# Side-chain replacements in a minibinder against a Culicoides gamma-glutamylcyclotransferase family protein

Target sequence: MSLVRVFLYGTLKRGQPNYHWLTNPDHGYAKFICDAITVEKFPLIIASRFNIPFLLNIPGKGHQIKGEVYEIDEKMLHNLDKLEDYPSLYGREVKRVRKRDGTSEIMECVTYYLKNPPESLLKLEFLDEYLDSDEKKFKPEEYEEFTFDDLIN

Starting binder sequence: SEEARKKRHARYVDVRQIYFMKTTGYLMRIHDAEKDGSPGALAEAAKLKAEKAQSKKDFEAFKAGYEKANQ

Computed backbone of the complex, before any changes:
């Protein structure tokens, strides 16, 4: 079985709204490895009242990003690509991340990022960590009809 | 059975999330094309709006099937 490592910083993290995507055996194999932080800085923003985190692929801008490393099989990678609408909405490439467990081990992990971000997102506050503390905001069943302005508020 | 109901719901949640992210992508690309405003970009925006409308239609058909299966 061919396994790859993925760095997840958003809704797929433990305790976050889409974590169930990783635990559903119909999606493939995923194993939590460690908490981690990116070696390079990137902009991470929450672009809407929908609590959608976007990571922008602008190395050196923003913060080192806290997240989680998972070991996944090819089936899970395929299903994550569907969830992220890769390659249309999100791109992916390997990023260096550092374990947050005292060892400071560096790993190379597949990481998703927003392609071609609207310039208005660069004006939002840059964060170092995504936490969805308002569960009402990330309920896509309530927002089946929405506009661009809903995304950037 | 309860197992079948849980699987149908999990698939519905998956499809809804995929739809939400695709719609997000369409909205961003349409916005960029309309901001560009060139004839080529406006043609692309029109194409993307048609694709978005079809995606919505497909999701609504899927949702109706899901709701019927749970009656």

The target was a gamma-glutamylcyclotransferase family protein from Culicoides, or possibly one domain of it. The 71-residue binder laid its first helix across a largely hydrophobic site that included target W21, F50, I52, L83, L89, F146, F148 and L151. Target H27 and D85 offered polar contacts, while the binder's second helix met target E144 and E145.

All structures and outcomes here came from a structural model, so they are plausible predictions that have not been checked by experiment. Each design was compared with its parent, the best design up to that point.

## D14Y + F20M

In the first helix, binder D14 lay against target W21 and hydrogen-bonded to target H27, while binder F20 rested on target F50, I52 and F146. The design ranked lower than its parent. Y14 reached target L83 and N79 but gave up the H27 hydrogen bond. M20 kept F50 and gained target Y143, yet lost I52 and F146, suggesting that a ring filled this aromatic patch better. Either replacement could have been responsible.

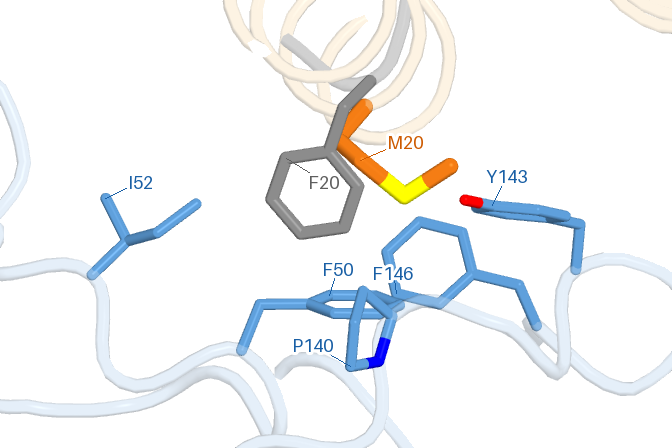
F20M among target F50, I52, Y143 and F146, with the old side chain gray, the new one orange and target residues blue. In every panel, a dashed line is a polar contact in that particular model; some don't hold up in repeat predictions, and the text doesn't count them.

## F20N + M21V + L27E

Binder F20 occupied the aromatic patch, M21 touched target L89 and Y90, and binder L27 lay across target F146, T147, F148 and L151. Predicted affinity was far lower, and the binder could not be placed reliably. Putting an amide and a charge against hydrophobic surfaces probably undermined the core, though the individual effects could not be separated.

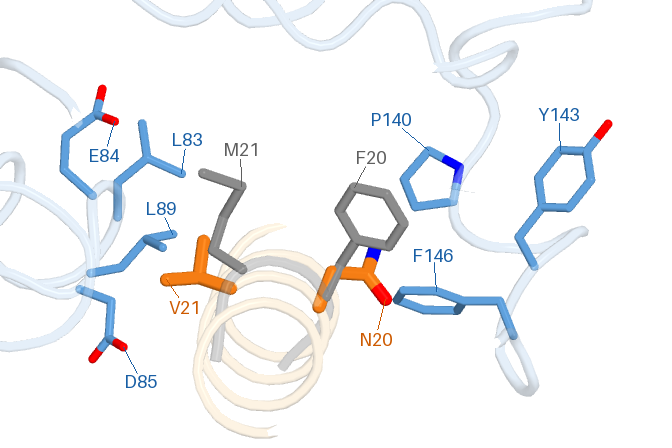
M21V and F20N, overlaid on the parent's pose, near target L83, L89, Y143 and F146.

## K22L + G25A

Binder K22 leaned on target D85, and binder G25 only grazed target L89. This pair underperformed in silico. A25 made fuller contact with L89, but L22 had little contact with D85. Losing a positive charge beside that acid may have outweighed the added packing.

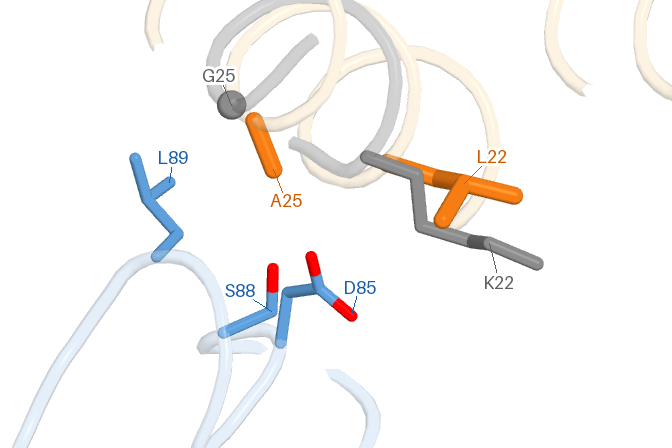
G25A and K22L beside target D85, S88 and L89.

## D14N + R16Q

Binder D14 engaged target W21 and H27, whereas binder R16 scarcely reached target P140. The modelled interface deteriorated. N14 preserved both contacts, and Q16 hydrogen-bonded to target E144 and the backbone of E141. Binder Q17 shifted from target L83 to N18. These contacts did not readily explain the decline.

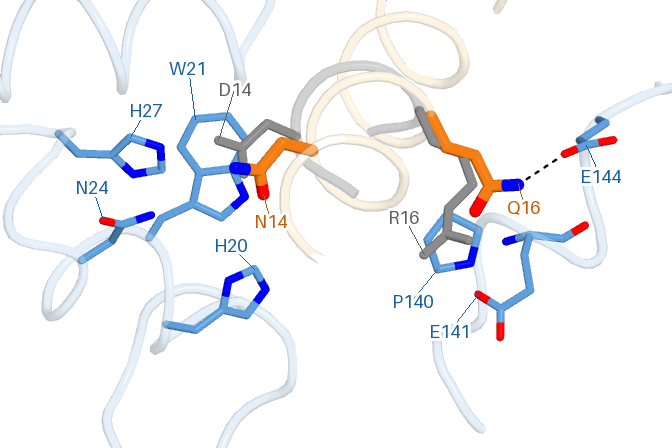
D14N and R16Q with target W21, H27, E141 and E144.

## D14K + R16N

Binder D14, on target W21 and H27, had its charge reversed, and binder R16, at the edge of target P140, was shortened. Predicted affinity was lower. K14 stayed on W21 but hydrogen-bonded to target N79 instead of H27, while N16 touched target E141. The result was consistent with a preference for aspartate at 14, arginine at 16, or both.

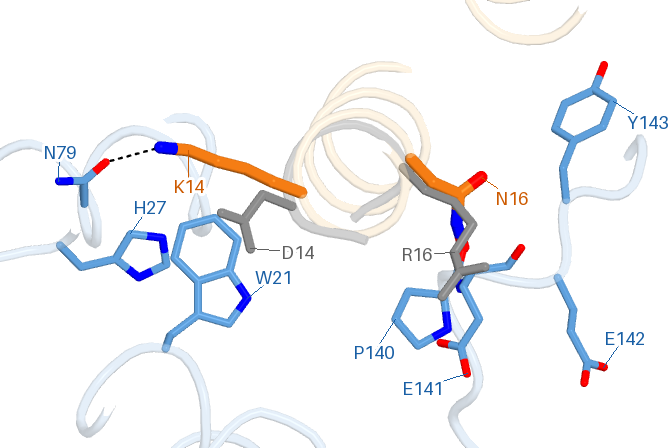
D14K and R16N with target W21, H27, N79 and E141.

## G25S + F59W

Binder G25 made marginal contact with target L89, and F59, in the binder's second helix, rested on target E144. The design outperformed its parent in silico, and both replacements were carried forward. S25 fitted against target D85 and L89 and hydrogen-bonded to D85, while W59 simply kept the E144 contact. A small hydroxyl side chain suited to the neighbouring acid was the likelier explanation, although it was not tested alone.

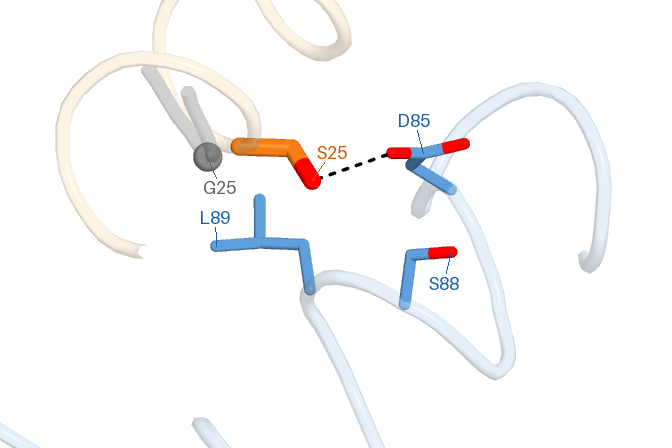
G25S beside target D85, S88 and L89.

## R16S + K56R

Binder R16 brushed target P140, and binder K56 formed a salt bridge from the second helix to target E145. The result ranked lower. S16 settled on P140 and R56 retained the bridge. Several contacts appeared elsewhere, but binder Q17 left target L83 and binder W59 left target E144. No clear cause emerged from this exchange.

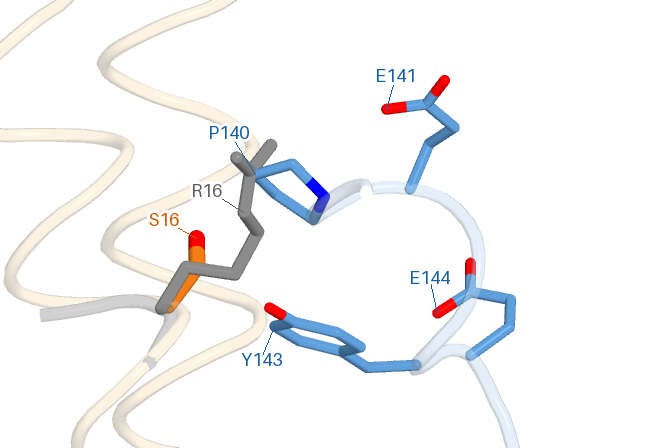
R16S near target P140, E141, Y143 and E144.

## K22V + T24L

In this parent, binder K22 formed a salt bridge with target D85, and binder T24 touched target L89 and L151. With both replaced, the modelled interface deteriorated. L24 added target F146, but V22 could not keep the bridge, and binder L27 and W59 lost target F148 and E144, respectively. The missing charge pair may have masked any benefit from leucine.

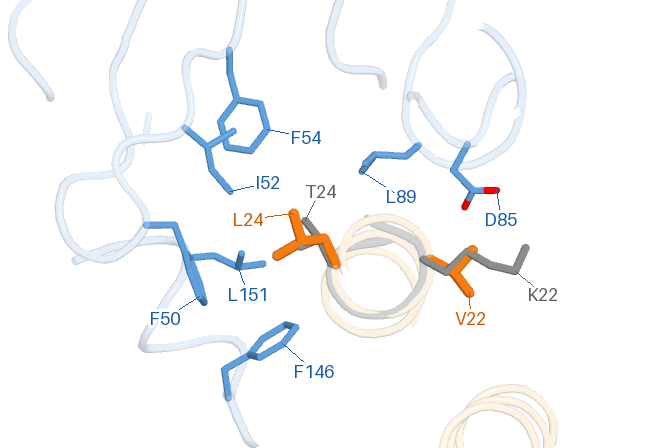
T24L and K22V with target D85, L89, F146 and L151.

## T24I + D32K

Binder T24 sat against target L89 and L151, while binder D32, farther along the first helix, had no consistent partner. Predicted affinity was higher, and this design became the parent. I24 added target F146, and K32 reached target N116. Isoleucine kept threonine's branched shape while removing a hydroxyl from nonpolar surroundings, which plausibly helped, though the lysine may also have contributed.

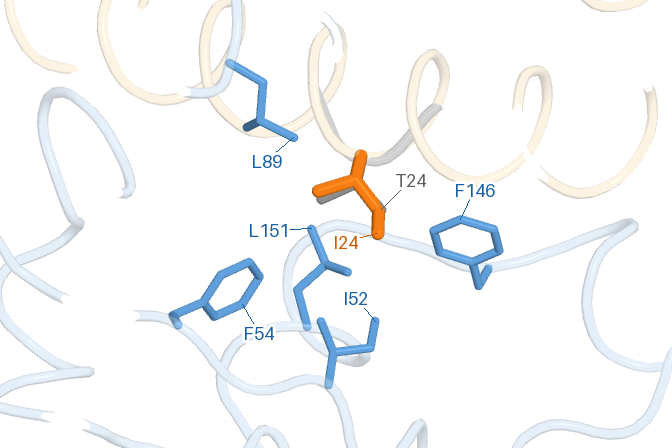
T24I among target I52, F54, L89, F146 and L151.

## M21L + S25I

Binder M21 now lay on target L83, and binder S25 touched target L89 and hydrogen-bonded to D85. The design ranked far lower, with no dependable binding arrangement. Isoleucine removed the hydroxyl and probably crowded a tight position, while branched leucine may have fitted less well than flexible methionine.

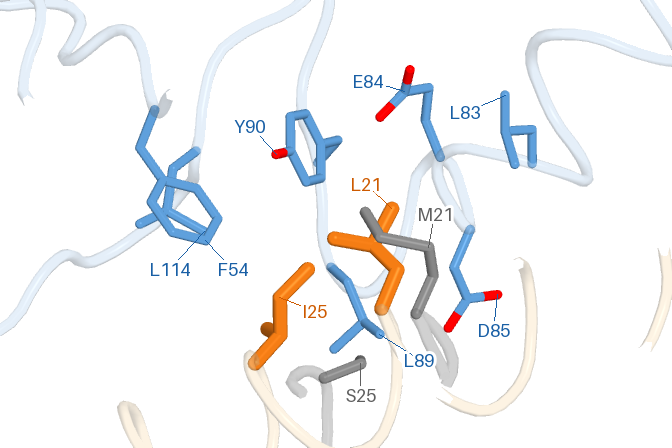
S25I and M21L with target L83, D85, L89 and Y90.

## Y19L + K22Y

Both binder residues made only glancing contacts in this parent, Y19 with target Y143 and E144, and K22 with target D85. The replacements underperformed in silico. Y22 lay against D85, L19 remained peripheral, and binder K63 lost its salt bridge to target E144. A ring was perhaps a poor substitute for a positive charge near D85.

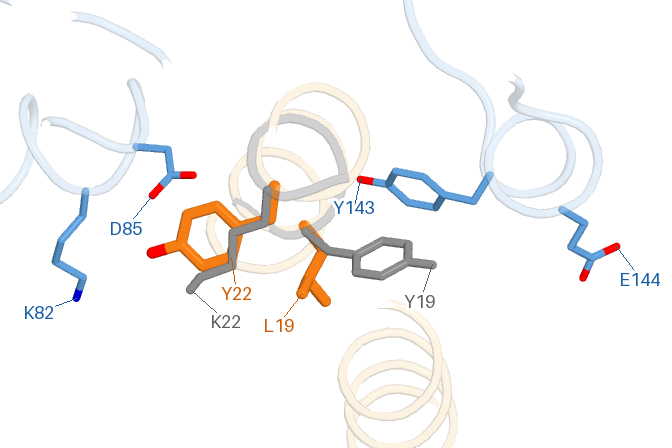
K22Y and Y19L with target K82, D85, Y143 and E144.

## I24W + H31V

Binder I24 nestled among target L89, F146 and L151, and binder H31 touched target F148. The modelled interface deteriorated sharply. V31 kept its contact, while W24 reached target F50, I52 and D150 but left L89. Binder M21 lost target L83, and binder L27 lost target F148 and L151. The bulky indole probably gained its contacts by disturbing its neighbours.

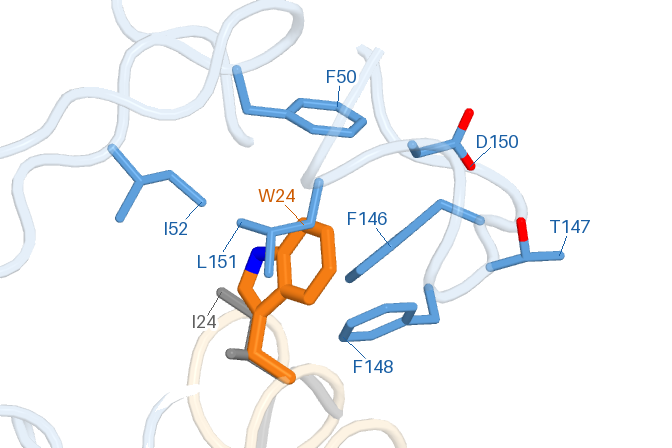
I24W among target F50, I52, F146, D150 and L151.

## V13L + R16I + I18A

Binder V13 skimmed target H20, binder R16 rested on target P140 and Y143, and binder I18 lay on target W21. Predicted affinity was much lower. Neither L13 nor A18 held a lasting contact, and I16 moved to target E141. Likely costs included weaker packing on W21 and a nonpolar side chain placed beside an acid.

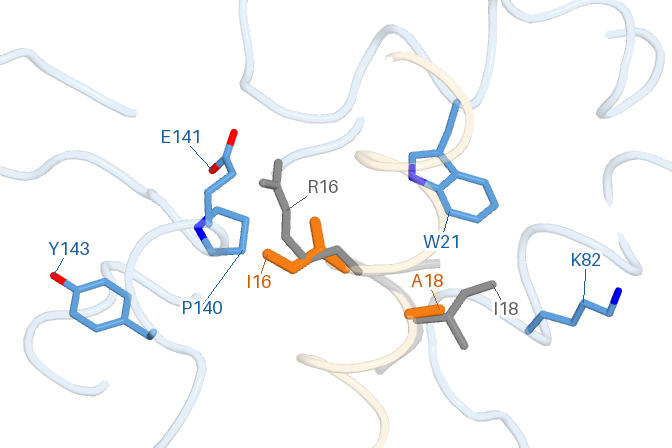
R16I and I18A with target W21, P140, E141 and Y143.

## Q17D + E60Q + K63L

Binder Q17 touched target L83. In the binder's second helix, E60 had no regular partner and K63 formed a salt bridge with target E144. The modelled interface improved, and all three replacements were kept.

D17 hydrogen-bonded to target H20 and W21, whose ring NH groups can donate to a carboxylate. Binder V13, I18 and I24 also gained packing on target H20, K82 and I52, respectively. Neither Q60 nor L63 engaged the target, making D17 the most plausible contributor, although this design did not isolate it.

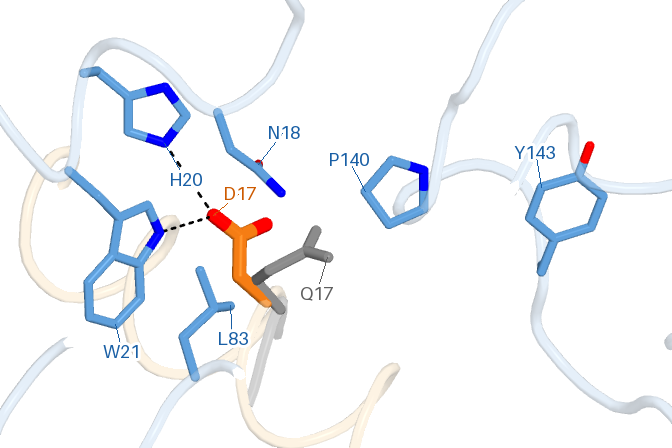
Q17D near target N18, H20, W21 and L83.

## A10G + D17S + K56H

Binder A10 grazed target N24, binder D17 bonded to target H20 and W21, and binder K56 paired with target E145. This combination ranked lower. S17 lost the hydrogen bonds, H56 lost the salt bridge, and G10 made no stable contact. Packing on target H20 and K82 also disappeared, supporting a role for D17 in seating the helix, though glycine may have loosened the helix too.

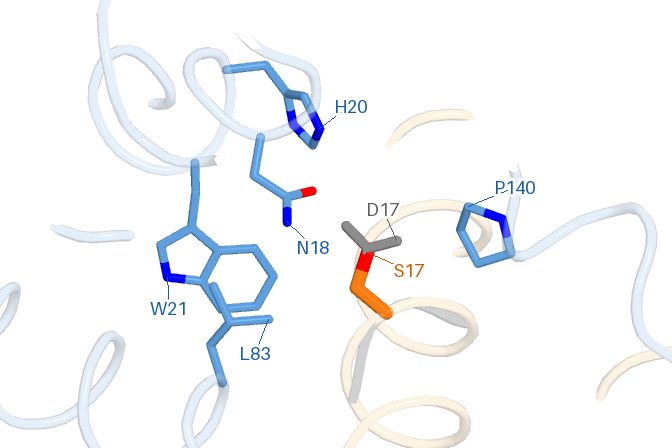
D17S near target N18, H20, W21 and L83.

## A10L + L27H + M28F

Binder A10 was at the fringe of target N24, binder L27 covered target F146, T147 and F148, and binder M28 met target F54, L89, P118 and L151. Predicted affinity was essentially unchanged, so the parent was retained. L10 stayed peripheral. The binder's new H27 added target L151 and a hydrogen bond to the F146 backbone, and binder F28 added target L114 and F148. This region apparently had room for rings, but the extra contacts brought no net gain.

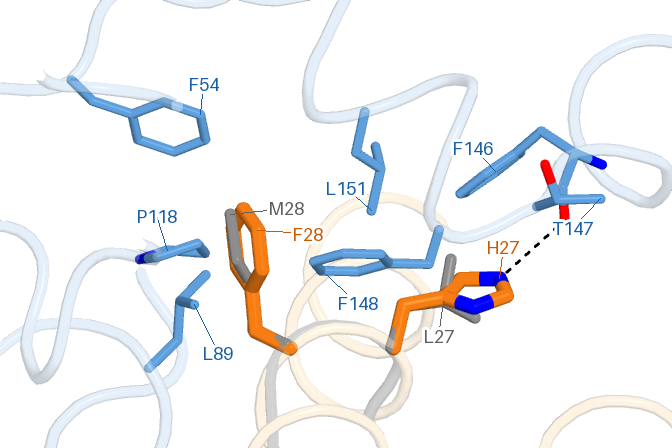
M28F and L27H with target F54, P118, F146, F148 and L151.

## I24M + K32E

Binder I24 contacted target I52, L89, F146 and L151, and binder K32 lay on target N116. In silico, the design underperformed. M24 traded F146 for target F54, E32 hardly reached N116, and binder R16 lost its salt bridge to target E141. Poorer seating against F146, the charge reversal, or both could have accounted for this.

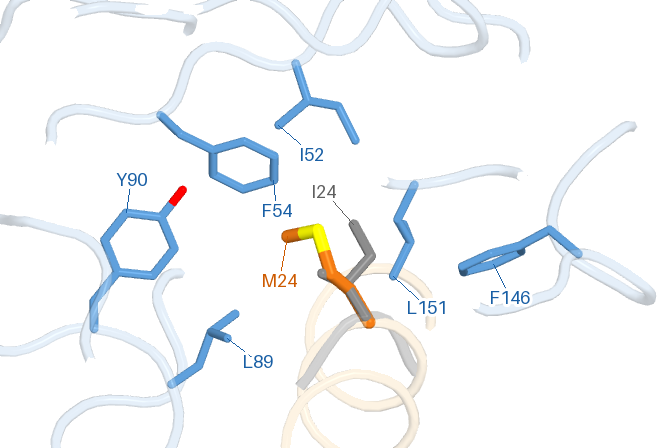
I24M among target I52, F54, L89, F146 and L151.

## K7E + I18T + K32E

Binder K7 lightly touched target D26, binder I18 rested on target W21 and K82, and binder K32 met target N116. The design ranked far lower. E7 had no persistent contact, T18 kept only W21, and E32 still touched N116. Binder F20 lost target Y143, and binder R29 lost its salt bridge to target D85. A smaller, more polar residue at 18 and added negative charge near an acid-rich site may both have hurt.

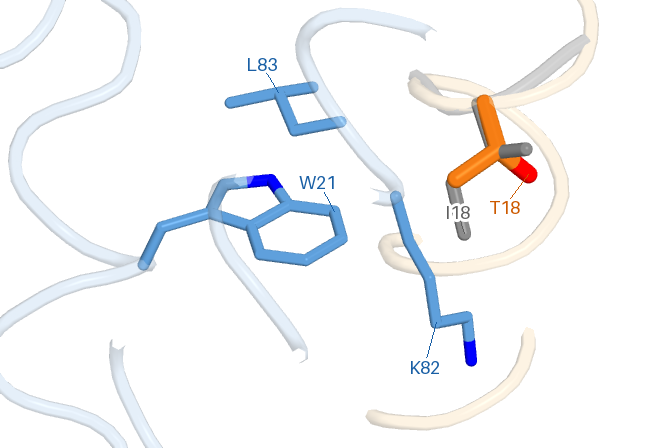
I18T beside target W21, K82 and L83.

## The best design: Q17D + T24I + G25S + D32K + F59W + E60Q + K63L

Final binder sequence: SEEARKKRHARYVDVRDIYFMKTISYLMRIHKAEKDGSPGALAEAAKLKAEKAQSKKDWQAFLAGYEKANQ

This design combined G25S + F59W, T24I + D32K and Q17D + E60Q + K63L. It ranked far higher than the starting binder, and its interface was predicted with confidence.

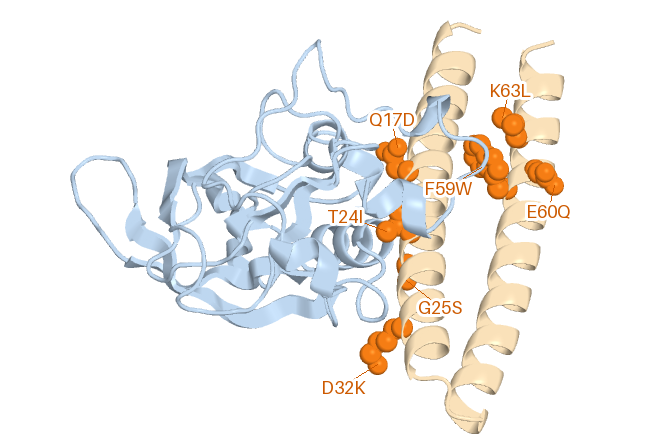
The final complex, with the target pale blue, the binder pale orange and side chains that differ from the start as orange spheres.

## What the predictions favored

The predictions favored a hydrophobic face on the binder's first helix. An aromatic F20 suited the patch around target F50 and F146, and a flexible M21 suited target L83 and Y90. Isoleucine fitted at binder 18, against target W21, and at binder 24, between target L89 and F146. Binder 27 and 28 extended this face and tolerated histidine and phenylalanine together.

Around that core, the preferred polar residues were short: binder D14 for target H27, binder D17 for target H20 and W21, and binder S25 for target D85. Positive side chains complemented the target's acids, with binder R16 at E141, binder K22 and R29 at D85, and binder K56 at E145. Lysine was also preferred at binder 32, beside target N116.

Because replacements always came in groups, these preferences remained inferences. On that evidence, the predictions argued against trading core hydrophobics for small polar or acidic residues, shrinking binder 18, placing tryptophan at 24 or isoleucine at 25, and removing the charges at 14, 16, 17 or 22.